# Nanobody variants against a PAS/PAC sensor hybrid histidine kinase

The target was a PAS/PAC sensor hybrid histidine kinase from Burkholderiaceae.

Target sequence, possibly a single domain: MIRALLVDDDVGPLEAIREVFEIHGFQVIVSNNGKSGLNEALQSLPDLVLTDWEMPQLDGVSLCRALRGNPRFGGVPLILISGKSPPPDGHLWDVFFKKPVDIRALEEVIRRLKRRRTD

Starting nanobody, numbered sequentially along the chain: QVQLVESGGGSVQPGGSLRLSCVVSGYISILEMMGWFRQVPGKGLEWVSGISVSDGITYYADSVKGRFTISQDNAKNTVYLQMNSLKPEDTAMYYCAASRVVVRLAGLFDYWGKGTQVTVSS

Computed backbone of the complex, before any changes:
Amino acid sequence: MIRALLVDDDVGPLEAIREVFEIHGFQVIVSNNGKSGLNEALQSLPDLVLTDWEMPQLDGVSLCRALRGNPRFGGVPLILISGKSPPPDGHLWDVFFKKPVDIRALEEVIRRLKRRRTD
Amino acid sequence: QVQLVESGGGSVQPGGSLRLSCVVSGYISILEMMGWFRQVPGKGLEWVSGISVSDGITYYADSVKGRFTISQDNAKNTVYLQMNSLKPEDTAMYYCAASRVVVRLAGLFDYWGKGTQVTVSS
């Protein structure tokens, strides 16, 4: 089973994104802050992480940095979303979406990321 | 729908410079990321550099940082890769690529040029 972790302190706006992942065969786990998101990633070992950048306490860039520093997540795609421009230090994430997230573009991205796993 | 044409490749000696160009045509308003990849025969594609089209933010692989500069000229629909202090290990086929999202992974780029050869002989 392919698993996606979605992290945002406001889970309401993520419903459309959750549906996209579920339609494409992902088992979706949701966390409502960066700290719980990191703990969930370490326990469930998701195959993909999507996180909002602007979150209190542990923000999405800090979450990506923690995951990148852990060899268990070396091949796990990290998707960052934000209302702001992409961070200048781009090695911490693989895909960036500026809000509002283009759902059709997201569908294509996750389809391609899922395909890479099977071969 | 989107076409990418690279030019500017060639042969140079170590320490030399080349500037690659990538002319973009077609339905270019959907593009968010332009990038350069390279491939040595028998090896996989290596990401080299990228530029966020809307924001102009530039990204570089560690192996080229400080030596290569990516830039864009929106009036000419052209992306450049200025390659300075070239080394023999920079020898590769260089590809221009474009994506509808800001990405760094080759598998997520939608459009590709046919490549231009760069050879640095020592």

All the structures and binding changes described here came from computation, and none was observed in an experiment.

## Tyr59→Met

Let's begin in the binder's CDR2. Tyr59 lay against the target's Pro88, Gly90 and Trp93, and hydrogen-bonded to the backbone of Pro87. Methionine here was predicted to boost binding, and this variant became the parent, the design on which further substitutions were made.

Met59 gave up the hydrogen bond but stayed against Gly90 and Trp93, while the binder's Ile57 picked up Pro88. In CDR3, Arg104 lost its packing with the target's Gly90 but gained a hydrogen bond to the Trp93 backbone and a salt bridge to Asp94. Perhaps a flexible side chain let both binder loops settle more comfortably.

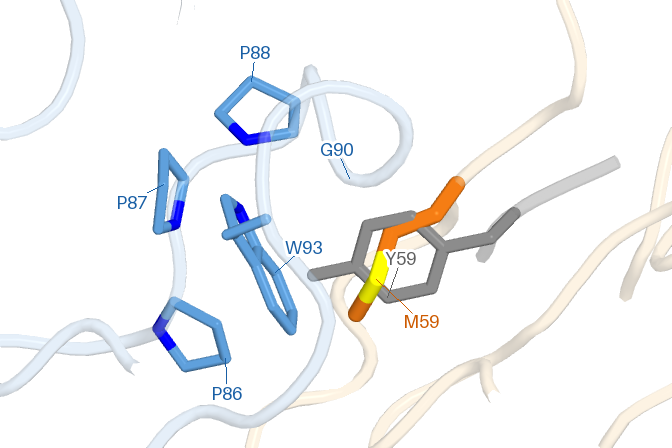
Tyr59→Met beside the target's Pro86, Pro87, Pro88, Gly90 and Trp93, with the old side chain in gray, the new one in orange and target residues in blue. The close-ups each come from a single predicted structure, whose polar contacts are dashed; a bond that most other predictions lack is treated as absent in the text.

## Ser52→Ala

Ser52, also in CDR2, only grazed the target's Pro86. With alanine, predicted affinity was about the same, so the parent stayed. Ala52 made the same faint contact, which suggests that the hydroxyl had contributed little.

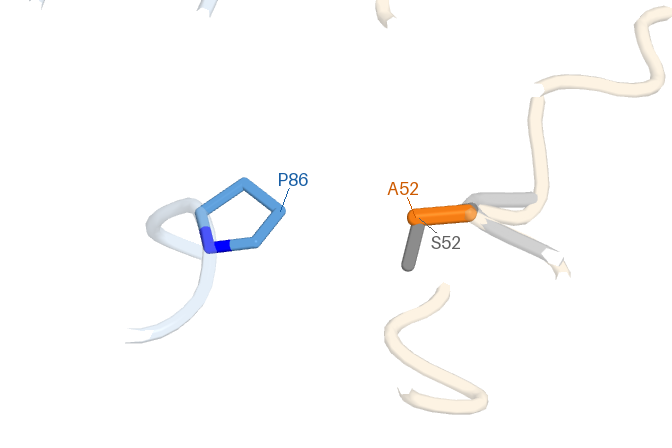
Ser52→Ala next to the target's Pro86.

## Leu105→Tyr

Now to CDR3, where Leu105 rested against the target's Asp94. Tyrosine ranked far worse than the parent and was dropped. The ring left Asp94 and lay against Leu113, on a target helix. That sounds like a reasonable hydrophobic contact, but a long, rigid ring may have fitted this spot less well than a compact, branched leucine.

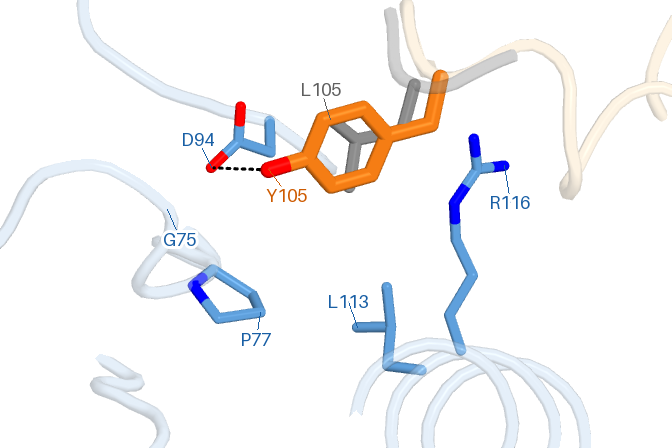
Leu105→Tyr among the target's Gly75, Pro77, Asp94, Leu113 and Arg116.

## Leu105→Phe

The same leucine, lying against the target's Asp94, was next replaced by phenylalanine. Predicted affinity fell sharply, and the parent was retained.

Phe105 touched both Asp94 and Leu113, while the binder's Leu108 lost its own contact with Leu113. So tyrosine's hydroxyl was probably not the main trouble. The ring itself seemed to fit poorly, here at a neighbour's expense.

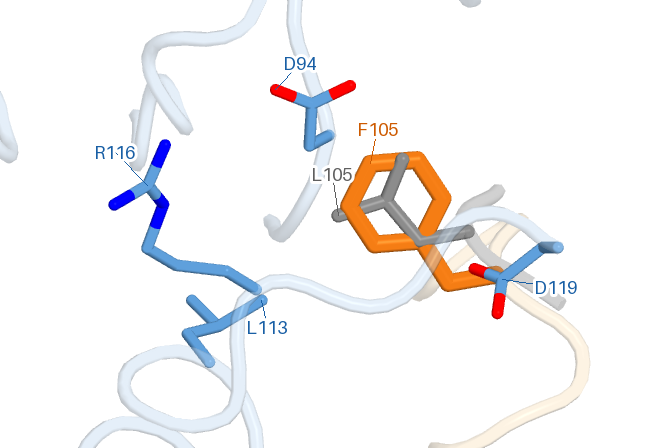
Leu105→Phe with the target's Asp94, Leu113, Arg116 and Asp119.

## Val102→Asn

Val102 in CDR3 nestled against the target's Pro86, Trp93 and Phe96, and its backbone hydrogen-bonded to that of Phe96, on a strand. The asparagine variant was inferior by the score and was set aside.

Asn102 kept the backbone bond and both aromatic contacts but lost Pro86. The binder's Gly107 also lost a backbone hydrogen bond to the target's Arg112. An amide among three largely nonpolar side chains probably gave up water without finding a partner in return.

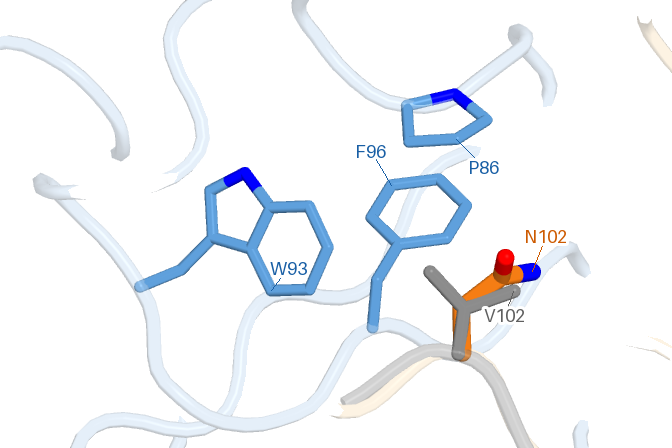
Val102→Asn against the target's Pro86, Trp93 and Phe96.

## Arg104→Phe

Arg104 in CDR3 hydrogen-bonded to the target's backbone at Gly90, His91 and Trp93, leaned on His91, and held Asp94 through both a salt bridge and a backbone-to-backbone bond. It also sat near another positive charge, the target's Arg68. Phenylalanine was predicted to diminish binding greatly, and arginine stayed.

The ring lay against Gly90, Trp93 and Asp94, but of those polar links only the backbone pairing survived. The binder's Leu108 gained a backbone bond to the target's Arg112, while Val102 slipped off Pro86. Arginine's polar network was apparently worth much more than relief from the nearby charge.

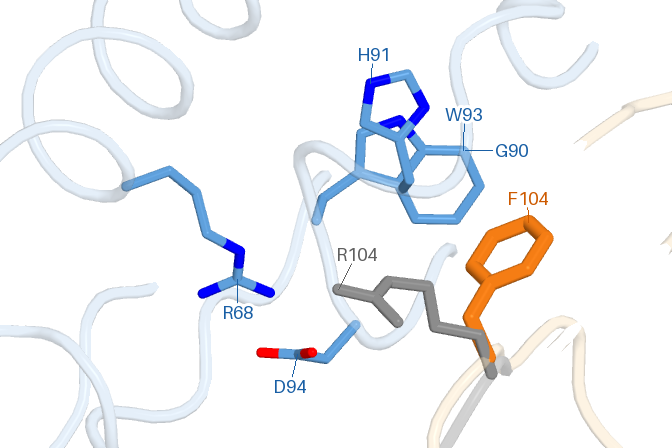
Arg104→Phe with the target's Arg68, Gly90, His91, Trp93 and Asp94.

## Asp55→Ser/Met59→Ile/Val101→Ile

In CDR2, Asp55 touched and hydrogen-bonded to the target's Ser85, and Met59 covered Gly90 and Trp93. In CDR3, Val101 met the target's Phe97 and Val109. With all three replaced, predicted affinity was lower, and none of the substitutions was kept.

Ser55 lost the hydrogen bond, and Ile101 only skimmed its surroundings. Ile59 retained methionine's contacts and added Pro88, which the binder's Ile57 lost. Gly107 and Leu108 also let go of the target's Arg112 and Leu113, respectively. The fit seemed to loosen in several places, so we can't blame any one substitution.

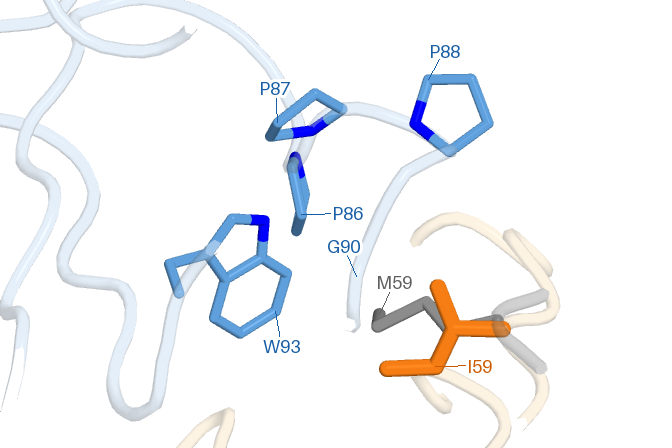
Met59→Ile beside the target's Pro86, Pro87, Pro88, Gly90 and Trp93.

## Gly56→Ser/Gly107→Glu/Phe109→Tyr

Gly56 in CDR2 had no lasting contact with the target. In CDR3, Gly107 made a backbone hydrogen bond to the target's Arg112, which the binder's Phe109 just brushed. The triple variant ranked better and became the new parent.

Glu107 preserved the backbone bond and reached the target's Arg116, lying against it and forming a salt bridge. Neither Ser56 nor Tyr109 engaged the target consistently. The new contact with Arg116 is the most visible explanation, although the three arrived together and the other two could have helped shape their loops.

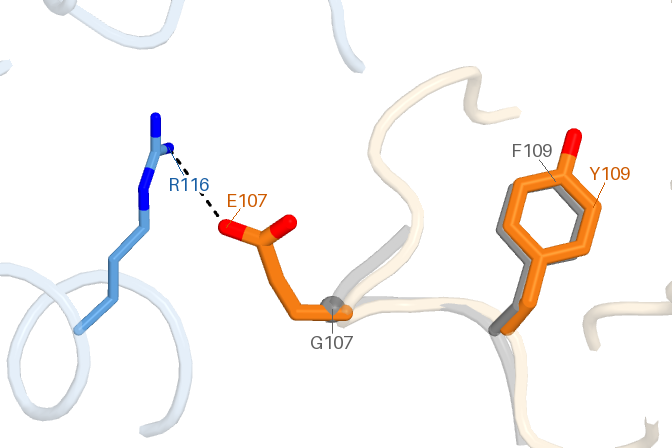
Gly107→Glu/Phe109→Tyr with the target's Arg116.

## Ser54→Glu

Ser54 in CDR2 made no persistent contact with the target. Glutamate left predicted affinity essentially unchanged and was not adopted. It came just within reach of the target's Lys98 without forming a salt bridge. Opposite charges that meet so loosely, probably in water, may offer very little.

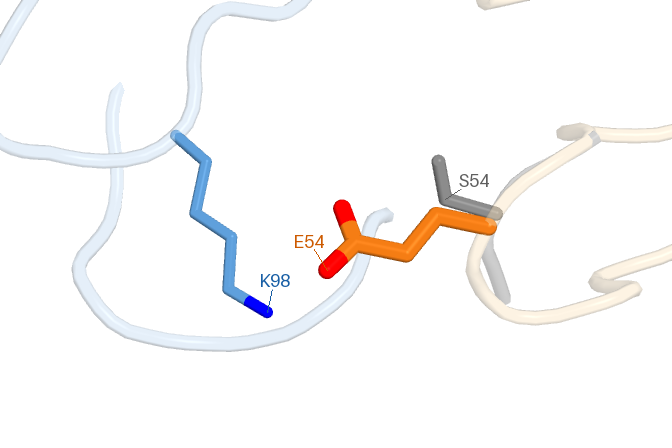
Ser54→Glu near the target's Lys98.

## Val103→Thr

Back in CDR3, Val103 sat against Val95 on the target's strand. Predicted affinity rose with threonine, and this variant took over as the parent.

Threonine has nearly the shape of valine, with a hydroxyl in place of one methyl group. It kept the Val95 contact and added a hydrogen bond to the backbone of the target's Asp94. A salt bridge also appeared between the binder's framework Lys65 and the target's Asp89. The likely lesson is that a polar group can pay when it finds a partner and preserves the packing.

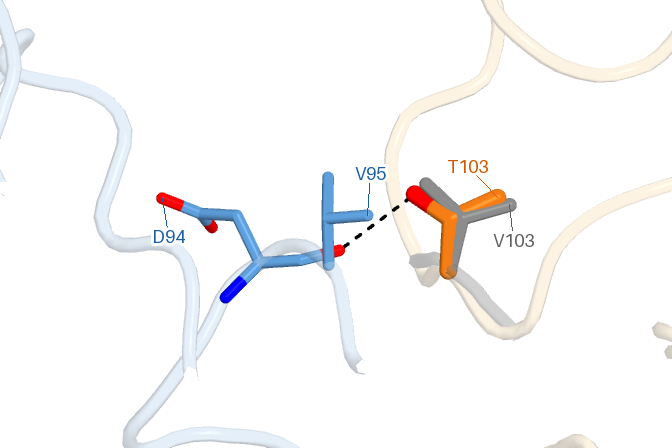
Val103→Thr beside the target's Asp94 and Val95.

## Ile57→Val/Arg104→Lys/Leu105→Glu

Ile57 in CDR2 spanned the target's Ser85, Pro86 and Pro88. In CDR3, Arg104 bonded to the Trp93 backbone and held Asp94 by both backbone pairing and a salt bridge, while Leu105 rested on Asp94. This combination was far inferior by the score and was discarded.

Val57 no longer reached Ser85. Lys104 shifted to the target's Gly90, hydrogen-bonding to its backbone but losing the links to Trp93 and Asp94. Glu105 formed a salt bridge with the target's Arg116, yet put a negative charge beside Asp94. The binder's Met59 gained Pro86, and Lys65 lost its salt bridge. Disruption around Asp94 is a plausible cause, though no substitution was isolated.

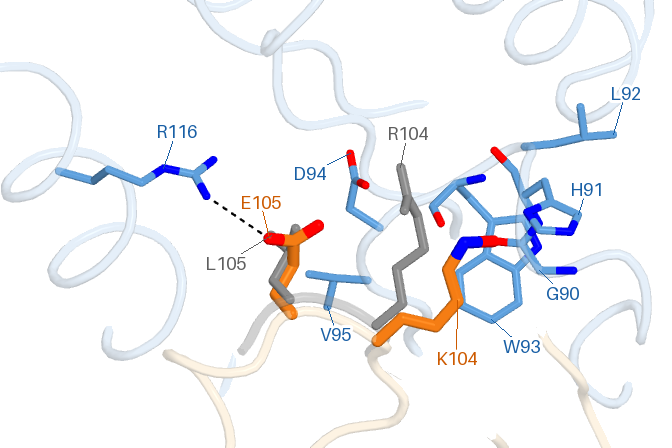
Arg104→Lys/Leu105→Glu with the target's Gly90, His91, Leu92, Trp93, Asp94, Val95 and Arg116.

## Ile57→Met/Thr58→Ile/Leu105→Asn

In the parent, Ile57 covered the target's Ser85, Pro86 and Pro88, Thr58 lightly touched Pro88, and Leu105 leaned on Asp94. Replacing the three was predicted to diminish binding severely, so the parent stood.

Met57 kept the prolines but lost Ser85, Ile58 remained marginal, and Asn105 made only glancing contacts. The binder's Val101 gained the target's Val95. Notice, though, that Arg104, itself unchanged, lost its hydrogen bonds to the backbones of Trp93 and Asp94. Leucine may have helped hold its neighbour in place, but the CDR2 substitutions could share the blame.

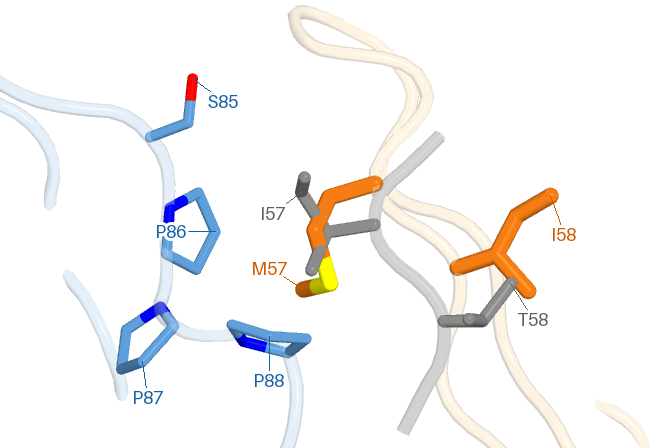
Ile57→Met/Thr58→Ile along the target's Ser85, Pro86, Pro87 and Pro88.

## Ser99→Ala

Ser99, near the start of CDR3, had no regular partner on the target. The alanine variant ranked about level with the parent and was not taken forward. Ala99 stayed clear of the target too, so the hydroxyl was presumably dispensable.

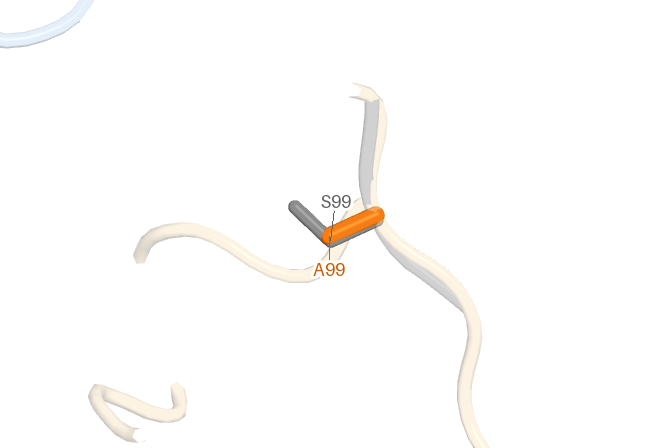
Ser99→Ala, with no target residue near enough to be drawn.

## Leu105→His

Here histidine replaced Leu105, the CDR3 residue resting against the target's Asp94. Predicted affinity was lower, and leucine remained.

His105 kept that contact and even hydrogen-bonded to Asp94, while the binder's Val101 and Arg104 gained contacts with the target's Val95 and Gly90, respectively. But Met59 came away from Pro88 and Gly90, and Lys65 from Asp89. Accommodating the ring may have shifted the binder enough to outweigh the new bond.

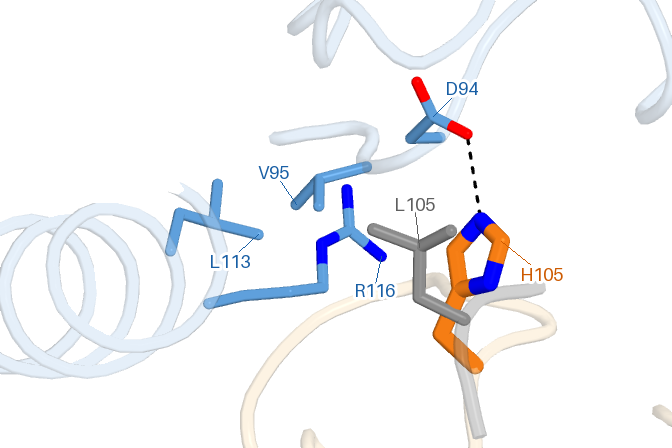
Leu105→His with the target's Asp94, Val95, Leu113 and Arg116.

## Glu107→Gln

Glu107 in CDR3 made a backbone hydrogen bond to the target's Arg112 and lay along Arg116, forming a salt bridge with it. Glutamine made no appreciable difference to predicted affinity, and the parent kept its glutamate.

Gln107 still lay along Arg116, now with a hydrogen bond. The backbone bond to Arg112 disappeared, as did the distant salt bridge from the binder's Lys65. Neither salt bridge, then, seemed essential, and a neutral polar partner for Arg116 appeared to serve as well.

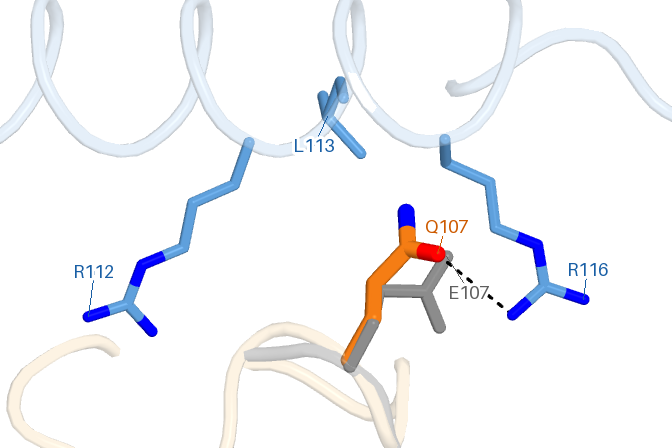
Glu107→Gln beside the target's Arg112, Leu113 and Arg116.

## Leu105→Phe

Phenylalanine was also tried in the parent carrying Thr103 and Glu107, where Leu105 still touched the target's Asp94. It ranked worse and was not kept.

The ring reached the target's Pro77, Asp94, Leu113 and Arg116, a broader footprint than leucine's. These contacts don't explain the loss, but it agreed with the other rings tried here, suggesting that shape mattered more than reach.

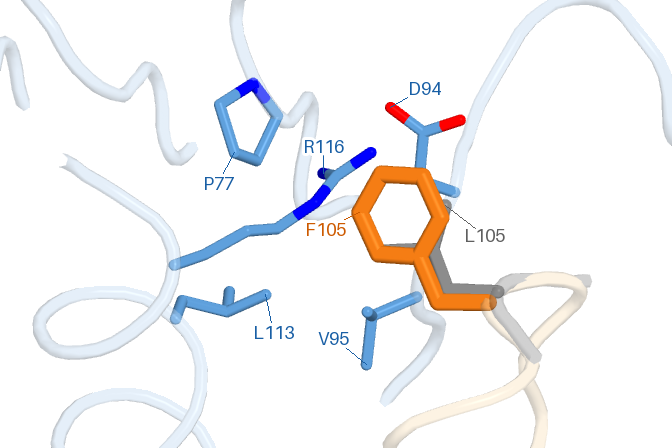
Leu105→Phe among the target's Pro77, Asp94, Val95, Leu113 and Arg116.

## What this target wants from a binder

The best design carried Gly56→Ser/Tyr59→Met/Val103→Thr/Gly107→Glu/Phe109→Tyr. Its predicted affinity was far higher than that of the starting nanobody, and its interface was modelled with confidence.

Its sequence: QVQLVESGGGSVQPGGSLRLSCVVSGYISILEMMGWFRQVPGKGLEWVSGISVSDSITMYADSVKGRFTISQDNAKNTVYLQMNSLKPEDTAMYYCAASRVVTRLAELYDYWGKGTQVTVSS

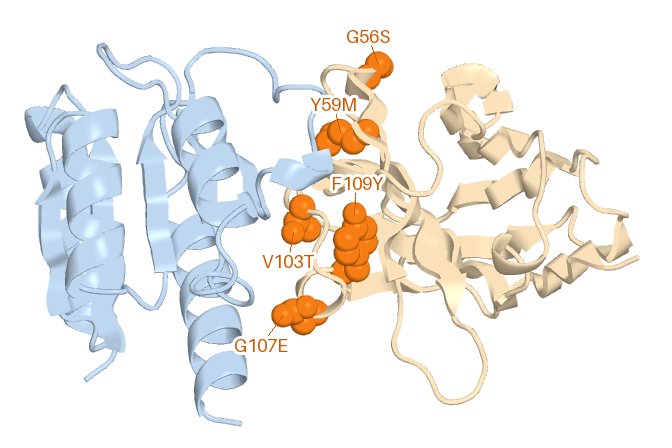
The final complex, with the target in pale blue, the binder in pale orange and the side chains that differ from the start as orange spheres.

So what did the predictions favor? At the centre, they favored a CDR3 whose backbone paired with the target's Asp94 and Phe96. Along it, the binder did best with nonpolar valine at 102 against the target's Pro86, Trp93 and Phe96, threonine at 103 to combine packing with a hydrogen bond, arginine at 104 for Asp94 and the nearby backbone, and leucine at 105.

On the target's helix, Arg116 accepted either glutamate or glutamine from binder position 107. The binder's Leu108 and Asp110 supplied packing and a salt bridge at Arg112, though neither was varied. On the target's proline-rich stretch, CDR2 offered Asp55 to Ser85 and Lys98, Ile57 to the prolines, and Met59, preferred over tyrosine, to Gly90 and Trp93. The substitutions tried at binder positions 52, 54 and 99 mattered little.

The predictions argued against rings at binder position 105, an amide at 102, and combinations that broke Arg104's hold on the target. Extra contacts were no guarantee of improvement, and the variants that came out ahead added to that central arrangement while leaving it intact.